Student: The target is a peptidase inhibitor family I36 protein from unclassified Streptomyces.
Target sequence: MGRSSLYRDDDFRGGQVSLTNSVTGITHLSNYGFNDEADSFYNNHNKDAAWYTDANYNGRRVCMHSLSSNRSFSFQDSDEASSTRKLSSATSC
Starting binder, a 66-residue minibinder: SPESERLLREMKDIYQEMVRKGISSRSPEGRALLDKMYDKLHIIMRNKNYEASDKAINLLKAAAAQ

In silico complex, binder last:
Amino acid sequence: MGRSSLYRDDDFRGGQVSLTNSVTGITHLSNYGFNDEADSFYNNHNKDAAWYTDANYNGRRVCMHSLSSNRSFSFQDSDEASSTRKLSSATSC
Amino acid sequence: SPESERLLREMKDIYQEMVRKGISSRSPEGRALLDKMYDKLHIIMRNKNYEASDKAINLLKAAAAQ
Repeated sequence: MGRSSLYRDDDFRGGQVSLTNSVTGITHLSNYGFNDEADSFYNNHNKDAAWYTDANYNGRRVCMHSLSSNRSFSFQDSDEASSTRKLSSATSC
Repeated sequence: SPESERLLREMKDIYQEMVRKGISSRSPEGRALLDKMYDKLHIIMRNKNYEASDKAINLLKAAAAQ
């Protein structure tokens, strides 16, 4: 099944957190020791997902489009993620 | 899809070359090979082939760890 993952380092290296069938959102990446850590992602799922600069899906939203990846976050996005979730059809990218 | 399977084979070949020649993913040559693998992954994902995409992701992770 589909999985969406954020990685600490570029090119999907280092520690990760994942959105799965059972984990559809993470309100506080700090609970996973992963706050302000993300530097790459892949989204191998049929739903868009997003990460956010603040906890509880607040702040600036950055899309993780369905069936996409970003091997190395921009300077503006590097080490900014604080929450992440799968999106609904209504909130999709 | 034939395109996704071809691209996946090409990615496997790149990874095998890196291992065979001891090419570090952090060397200039290794980074260039990773770039080629990433371009192919991108196409596979756009083809909506989840199984091939999963395999391609794992190959890229392995190559990045080389």
Structures and binding effects here are all computed inferences; none is an experimental observation.

Student: Take the starting design as the first reference. Asn58, on the binder's helix 3, has no steady contact with the target. Characterise the predicted binding outcome of Asn58Asp.

Tutor: Improved binding is predicted, by a plain margin, so Asp58 is carried forward into the reference. The new side chain forms a salt bridge with the target's Arg3. Opposite charges attract, which probably helps. The modelled interface also shifts elsewhere: binder Met45 now reaches target Tyr42, while binder Lys61 loses its hydrogen bond to target Tyr7.

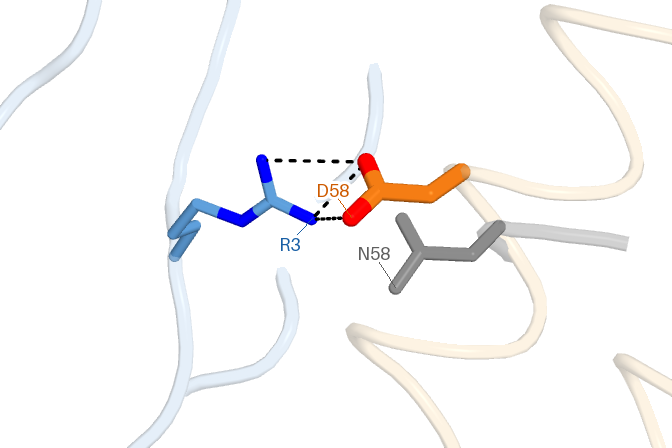
Close-up of Asn58Asp, old side chain gray and new one orange, with the target's Arg3 in blue. These views use one predicted model apiece and draw its polar contacts as dashes; the text counts only contacts that most of the models share.

Student: Next, three replacements together on helix 2: Asp35Leu, Leu41Ile and Met45Phe. In the reference, Asp35 makes a salt bridge with target Arg71, Leu41 lightly touches Phe12 and Tyr42, and Met45 lies against Tyr42, Asn44, Leu67 and Ser68. Might this variant be expected to bind the target more poorly?

Tutor: Yes, much poorer binding is expected, and the reference stays as it was. The model gives no trustworthy placement for the variant, so there are no new contacts to read. Leu35 has no charge to offer Arg71, which may contribute, but the three replacements can't be told apart here.

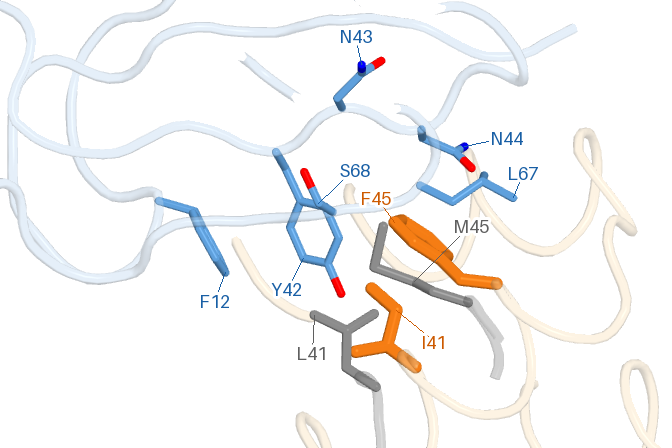
Close-up of Met45Phe and Leu41Ile, with the target's Phe12, Tyr42, Asn43, Asn44, Leu67 and Ser68.

Student: Lys48 sits in the loop between helices 2 and 3, resting on target Leu67. How does Lys48Arg look for binding?

Tutor: Promising: predicted binding plainly improves, and Arg48 joins the reference. The listed contact is the same as before, with Arg48 against Leu67. The replacement keeps the positive charge, but the contacts don't explain the gain.

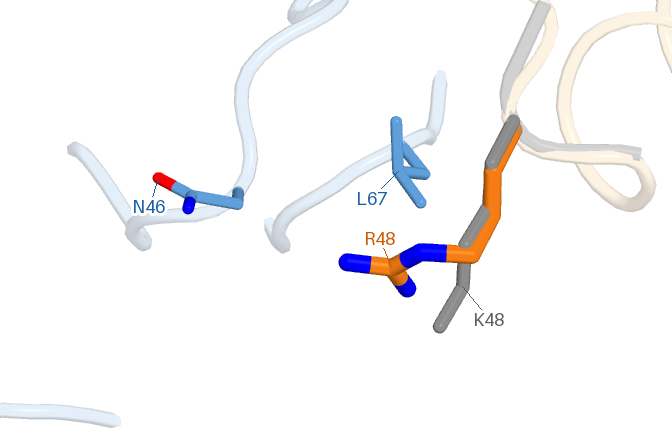
Close-up of Lys48Arg, with the target's Asn46 and Leu67.

Student: Now Asp35Asn, Arg48Leu and Asp54Leu together. Asp35 pairs with target Arg71, and Arg48 covers Leu67. Asp54, on helix 3, has a salt bridge with Arg3, hydrogen bonds with Tyr42 and Asn44, and contact with Gly2. If these were the only differences from the reference, would binding remain the same?

Tutor: No, it is predicted to decrease greatly, and the reference is unchanged. Again the variant has no reliable modelled position on the target. Two negative charges that face target arginines are gone, which is a likely part of the loss, though the variant can't show how much each replacement matters.

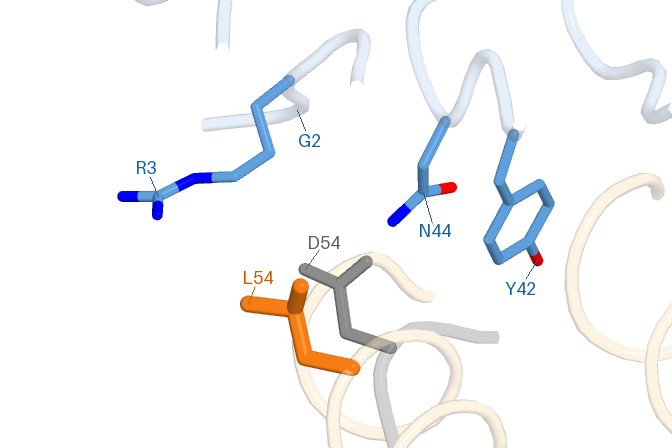
Close-up of Asp54Leu, with the target's Gly2, Arg3, Tyr42 and Asn44.

Student: Consider Arg26Met, Asp54Glu and Ala64Met. Arg26, in a loop, is close to target Arg13, a residue of like charge. Asp54 has the bonds to Arg3, Tyr42 and Asn44 just described, and Ala64, near the end of helix 3, sits against Arg13. Characterise the predicted binding outcome.

Tutor: Severely impaired binding, so none of the three is kept. The model can't place this variant with confidence either. Glu54 keeps the negative charge but is longer than Asp, so it may not fit the same set of bonds. That is only a possibility, because the other two replacements could equally be responsible.

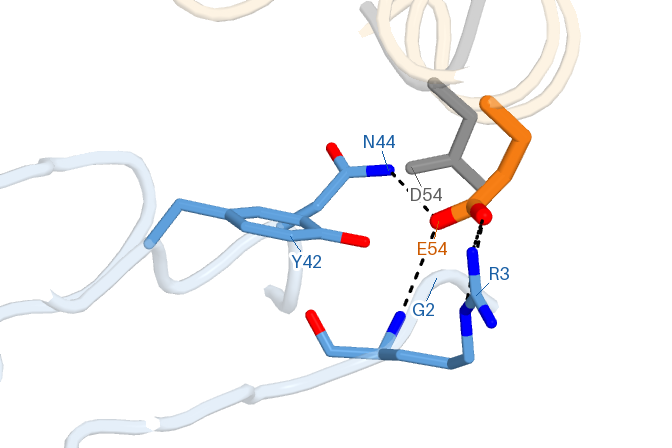
Close-up of Asp54Glu, with the target's Gly2, Arg3, Tyr42 and Asn44.

Student: Tyr50, at the start of helix 3, covers target Met1, Asn44, His45 and Leu67, and its backbone hydrogen-bonds to Asn44. Might the Tyr50Asp variant be expected to bind the target more poorly?

Tutor: Yes, far poorer binding is expected, and Tyr50 stays in the reference. Asp50 keeps only a slight touch on Asn44. A small charged side chain can't replace the broad aromatic surface, which is the likely reason. Some contacts made by binder Met45 and Asp54 disappear as well.

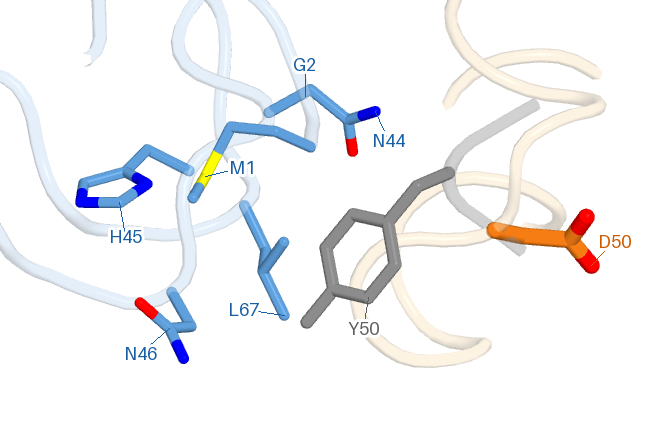
Close-up of Tyr50Asp, with the target's Met1, Gly2, Asn44, His45, Asn46 and Leu67.

Student: Back to the loop, where Arg48 lies on target Leu67. How does Arg48Phe look for binding?

Tutor: Poor; binding is predicted to deteriorate sharply, and Arg48 remains. Phe48 still rests on Leu67, so the listed contact doesn't account for the drop. One inference is that the positive charge matters at this position, since Phe lacks it and both Lys and Arg have it.

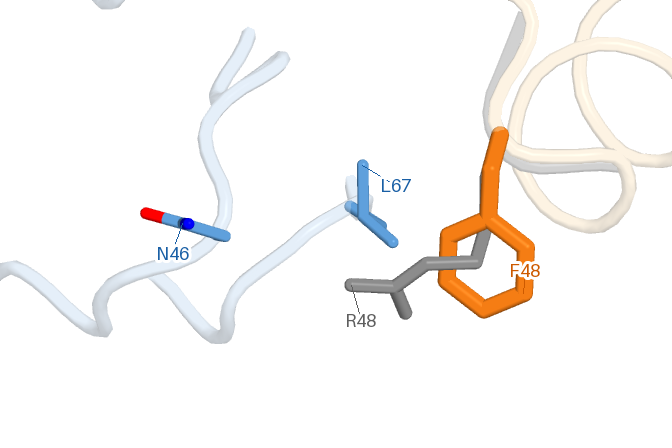
Close-up of Arg48Phe, with the target's Asn46 and Leu67.

Student: Lys61, on helix 3, touches target Tyr7 and Phe12 and hydrogen-bonds to Gln16. If Lys61Leu were the only difference from the reference, would binding remain the same?

Tutor: No, a large decrease is predicted, and Lys61 is retained. Leu61 still covers Tyr7 and Phe12 but can't make the hydrogen bond to Gln16. Losing that polar group is a plausible cause. The salt bridge between binder Asp54 and target Arg3 also goes missing in this model.

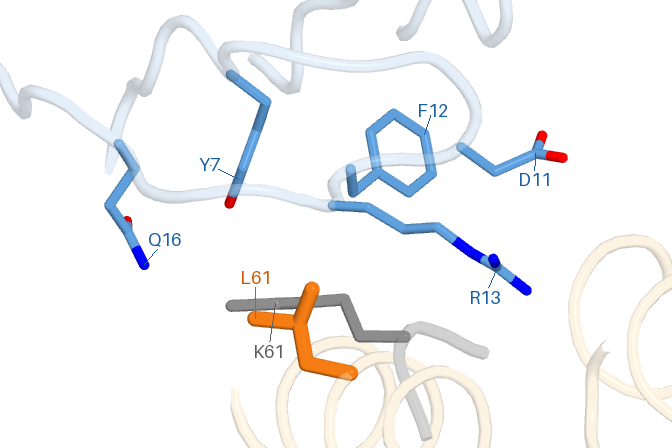
Close-up of Lys61Leu, with the target's Tyr7, Asp11, Phe12, Arg13 and Gln16.

Student: Ala64 sits against target Arg13. Characterise the predicted binding outcome of Ala64Met, this time alone.

Tutor: Strongly impaired binding; Ala64 stays. The prediction offers no dependable view of Met64 at the interface. Met is longer than Ala and entirely without charge, so it may crowd Arg13 while giving it no polar partner.

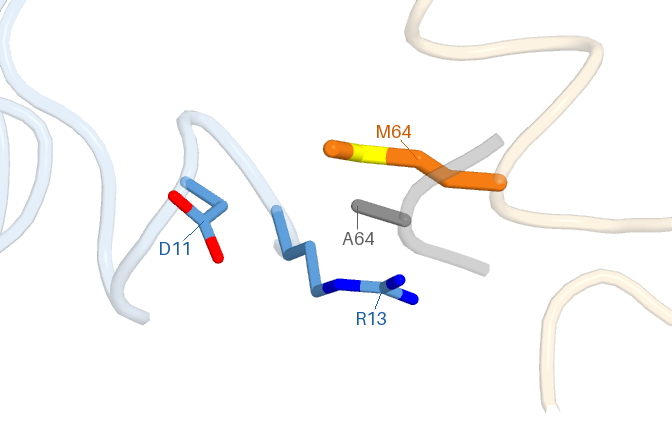
Close-up of Ala64Met, with the target's Asp11 and Arg13.

Student: Tyr38, on helix 2, contacts target Phe12 and Arg71 and hydrogen-bonds to Ser69, both to its side chain and to its backbone. Might the Tyr38Met variant be expected to bind the target more poorly?

Tutor: Yes, much poorer binding is expected, and the reference keeps Tyr38. The pose is too uncertain to show what Met38 would touch. The loss of the aromatic ring beside Phe12 and Arg71 is a reasonable suspect.

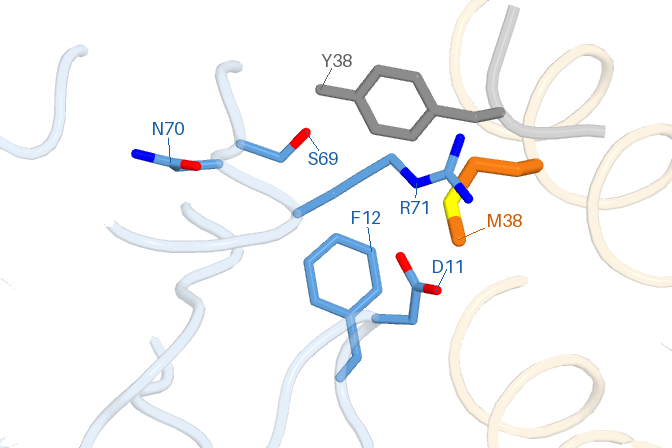
Close-up of Tyr38Met, with the target's Asp11, Phe12, Ser69, Asn70 and Arg71.

Student: Then Tyr38Phe, Tyr50Trp and Ala65Leu together. Tyr38 and Tyr50 have the contacts already described, and Ala65, on helix 3, only grazes target Arg13. How does this variant look for binding?

Tutor: Unremarkable, with predicted binding about unchanged, so the reference is not replaced. Phe38 touches Asp11, Phe12 and Arg71 but no longer hydrogen-bonds to Ser69. Trp50 holds on to Met1 and the backbone bond to Asn44, and Leu65 has no steady contact. Keeping an aromatic ring at both 38 and 50 may be what preserves binding. Still, gains and losses could be cancelling among the three replacements.

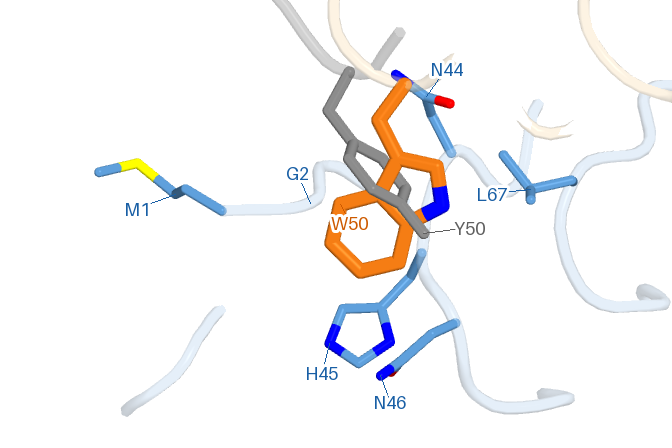
Close-up of Tyr50Trp, with the target's Met1, Gly2, Asn44, His45, Asn46 and Leu67.

Student: Ala64 again, next to the positively charged Arg13 of the target. If Ala64Glu were the only difference from the reference, would binding remain the same?

Tutor: No, it is predicted to fall a long way, and Ala64 is kept. Glu is negative, so a salt bridge with Arg13 might seem likely, but no confident model of the complex shows one. The contacts leave this result unexplained.

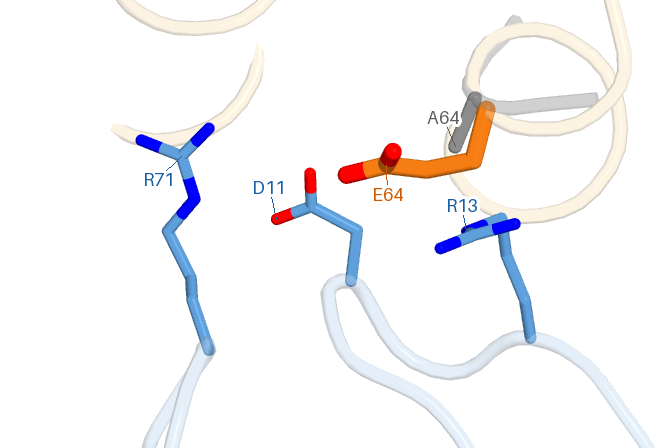
Close-up of Ala64Glu, the variant laid onto the earlier design's pose, with the target's Asp11, Arg13 and Arg71.

Student: Asp54 makes the salt bridge with target Arg3 and the bonds to Tyr42 and Asn44. Characterise the predicted binding outcome of Asp54Tyr.

Tutor: Heavily impaired binding, and Asp54 stays. No believable docking emerges for Tyr54. Tyr is bulky and lacks the negative charge that pairs with Arg3, which probably explains at least part of the loss. Here a single replacement is enough to cause the predicted drop.

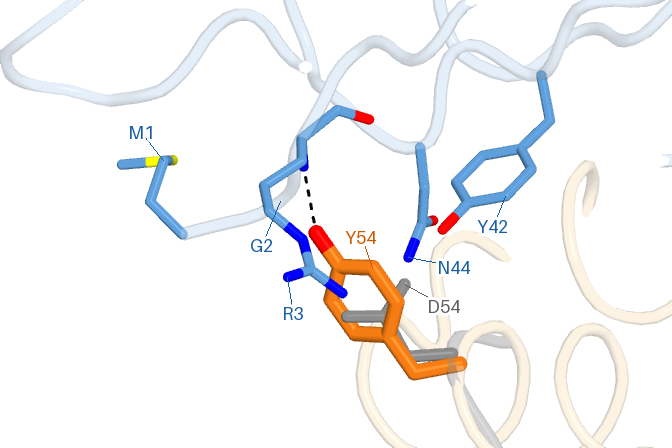
Close-up of Asp54Tyr, with the target's Met1, Gly2, Arg3, Tyr42 and Asn44.

Student: Asp58, carried forward earlier, has its own salt bridge with target Arg3. Might the Asp58Tyr variant be expected to bind the target more poorly?

Tutor: Yes, far poorer binding is expected, so Asp58 remains. Tyr58 finds no steady contact on the target. The missing charge opposite Arg3 is the likely reason. Other binder residues, including Leu41 and Leu60, pick up contacts, but these don't appear to compensate.

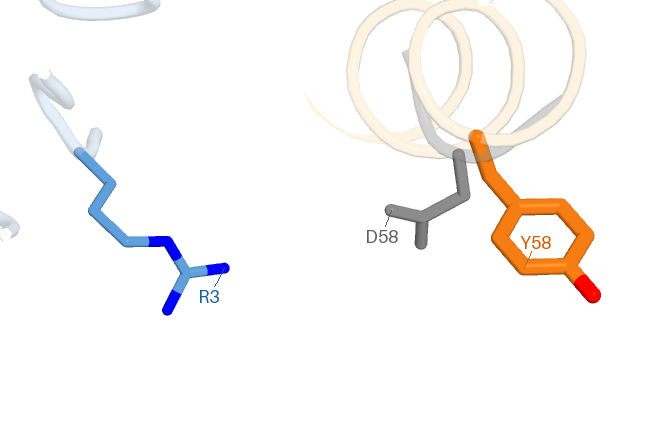
Close-up of Asp58Tyr, with the target's Arg3.

Student: One more single replacement where Ala64 meets target Arg13: how does Ala64Arg look for binding?

Tutor: Poor; a large loss of binding is predicted, and the reference is unchanged. The model doesn't commit to a position for the variant. Arg64 would bring a positive charge towards Arg13, also positive, so repulsion is a plausible cause.

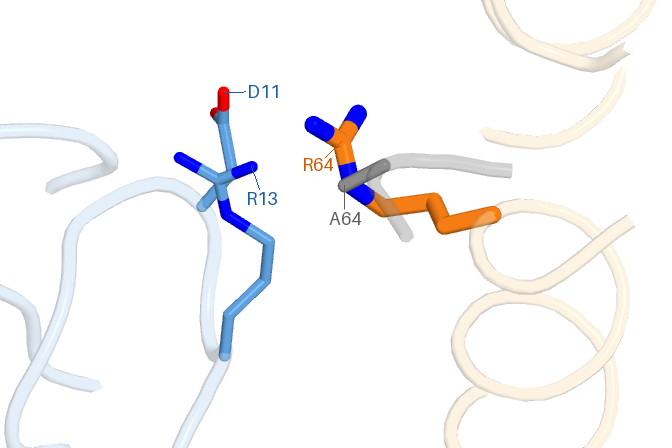
Close-up of Ala64Arg, with the target's Asp11 and Arg13.

Student: Now His42Pro, Ile57Leu and Ala64Gln together. His42, on helix 2, has no steady target contact. Ile57, on helix 3, lies against target Phe12 and Tyr42, and Ala64 against Arg13. If these were the only differences from the reference, would binding remain the same?

Tutor: No, it is predicted to increase plainly, and all three replacements enter the reference. Pro42 still has no steady contact, and Leu57 covers the same two residues as Ile57. Gln64 stays against Arg13 and adds a hydrogen bond to the backbone of Asp11. That polar, uncharged side chain may help, but the gain can't be assigned to any one replacement. Binder Tyr38 also changes partner, bonding to the backbone of Asp11 and no longer to Ser69.

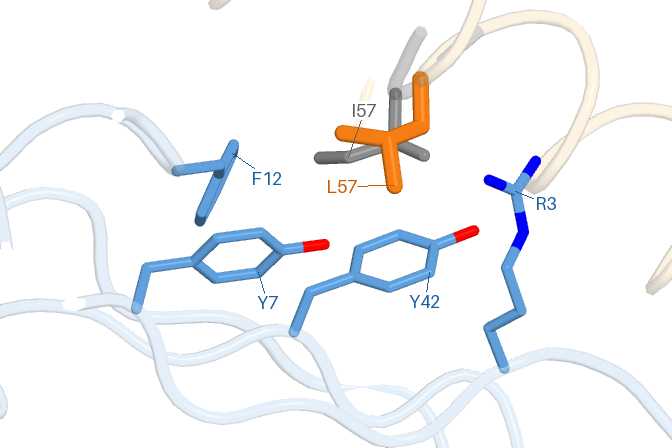
Close-up of Ile57Leu, with the target's Arg3, Tyr7, Phe12 and Tyr42.

Student: From this new reference, take Tyr38Ile, Tyr50Met and Leu57Arg. Tyr38 touches target Asp11, Phe12 and Arg71, Tyr50 covers Met1, Asn44, His45 and Leu67, and Leu57 sits on Phe12 and Tyr42. Characterise the predicted binding outcome.

Tutor: Badly impaired binding, and none of the three is kept. Ile38 loses Phe12, and Met50 loses Met1 and Leu67. Arg57 does gain a hydrogen bond to the backbone of Phe12. Two aromatic rings are lost and a charge enters a greasy spot, and either could be to blame.

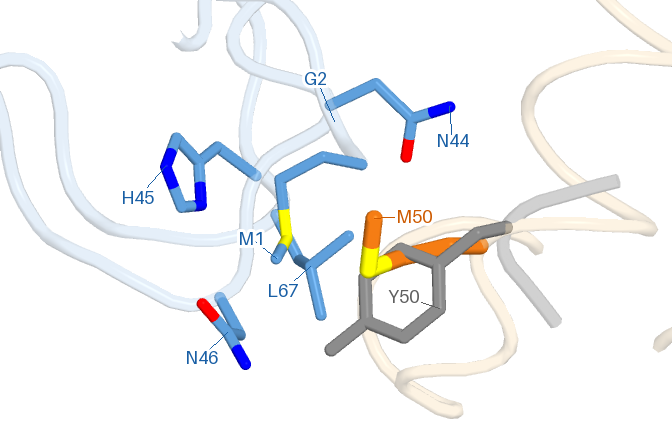
Close-up of Tyr50Met, with the target's Met1, Gly2, Asn44, His45, Asn46 and Leu67.

Student: And Leu41Phe, Met45Arg and Gln64Leu together? Leu41 lies on target Phe12 and Tyr42. Met45 covers Tyr42, Asn44, Leu67, Ser68 and Ser69, and Gln64 bonds to the backbone of Asp11 beside Arg13. Might this variant be expected to bind the target more poorly?

Tutor: Yes, much poorer binding is expected, and the reference stands. The predicted complex is too unsure to reveal new contacts. Arg45 puts a charge where a greasy side chain had been, and Leu64 can't make Gln64's hydrogen bond. Either might contribute, but the variant doesn't separate them.

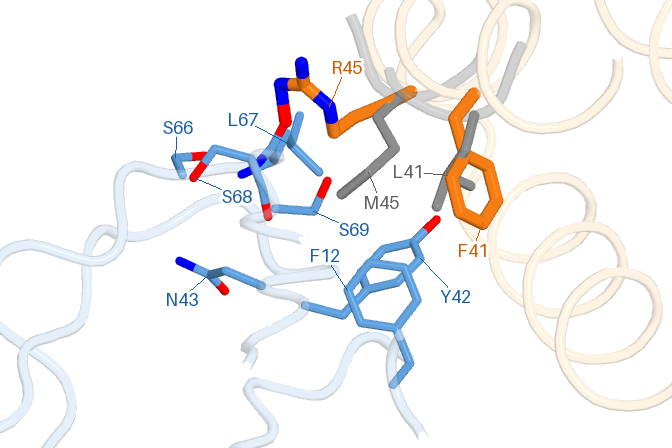
Close-up of Met45Arg and Leu41Phe, with the target's Phe12, Tyr42, Asn43, Ser66, Leu67, Ser68 and Ser69.

Student: Which design is the overall best, then?

Tutor: The last reference, which carries Pro42, Arg48, Leu57, Asp58 and Gln64. Its binding is predicted to be far better than the starting design's, and its modelled interface is confident.
Final design: SPESERLLREMKDIYQEMVRKGISSRSPEGRALLDKMYDKLPIIMRNRNYEASDKALDLLKAAQAQ

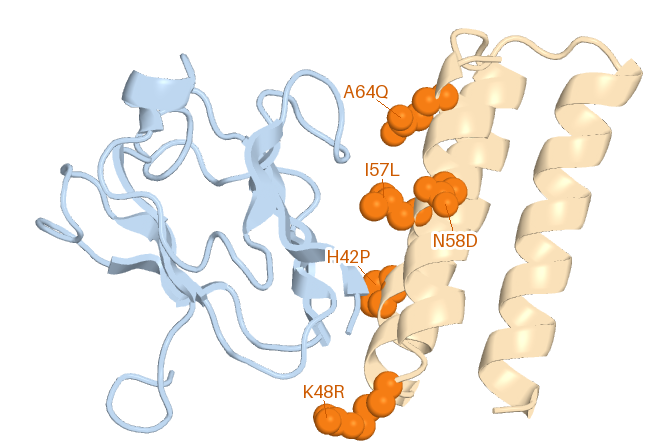
The whole final complex, target pale blue and binder pale orange, with the side chains that differ from the start as orange spheres.

Student: So what does this target want from a binder?

Tutor: The predictions favor negative charge on helix 3 facing the target's Arg3. Asp58 does better than Asn or Tyr, and Asp54 does far better than Tyr. Leu and Glu at 54 appear only in failed groups, so the case against them is weaker. On helix 2, Asp35 pairs with Arg71, and both variants that remove its charge fail, though always with other replacements.

Aromatic rings are favored at 38 and 50. Met at 38 and Asp at 50 each fail alone, while Phe38 and Trp50 are tolerated together in one variant.

Between these sites, Leu41, Met45 and Leu57 cover Phe12, Tyr42 and Leu67 with greasy side chains. Ile also serves at 57. Charge at 45 or 57 looks unwise, but it was only tried in groups.

Positive residues suit two places. Arg is favored over Lys at 48, and Phe fails there. Lys61 is much preferred to Leu, even though Leu covers the same two aromatic residues.

Position 64, beside Arg13, is the most particular. Ala works, and Gln belongs to a group that improves binding, while Met, Glu and Arg each fail alone. The predictions favor a small or an uncharged polar side chain there, and advise against a charged or long greasy one.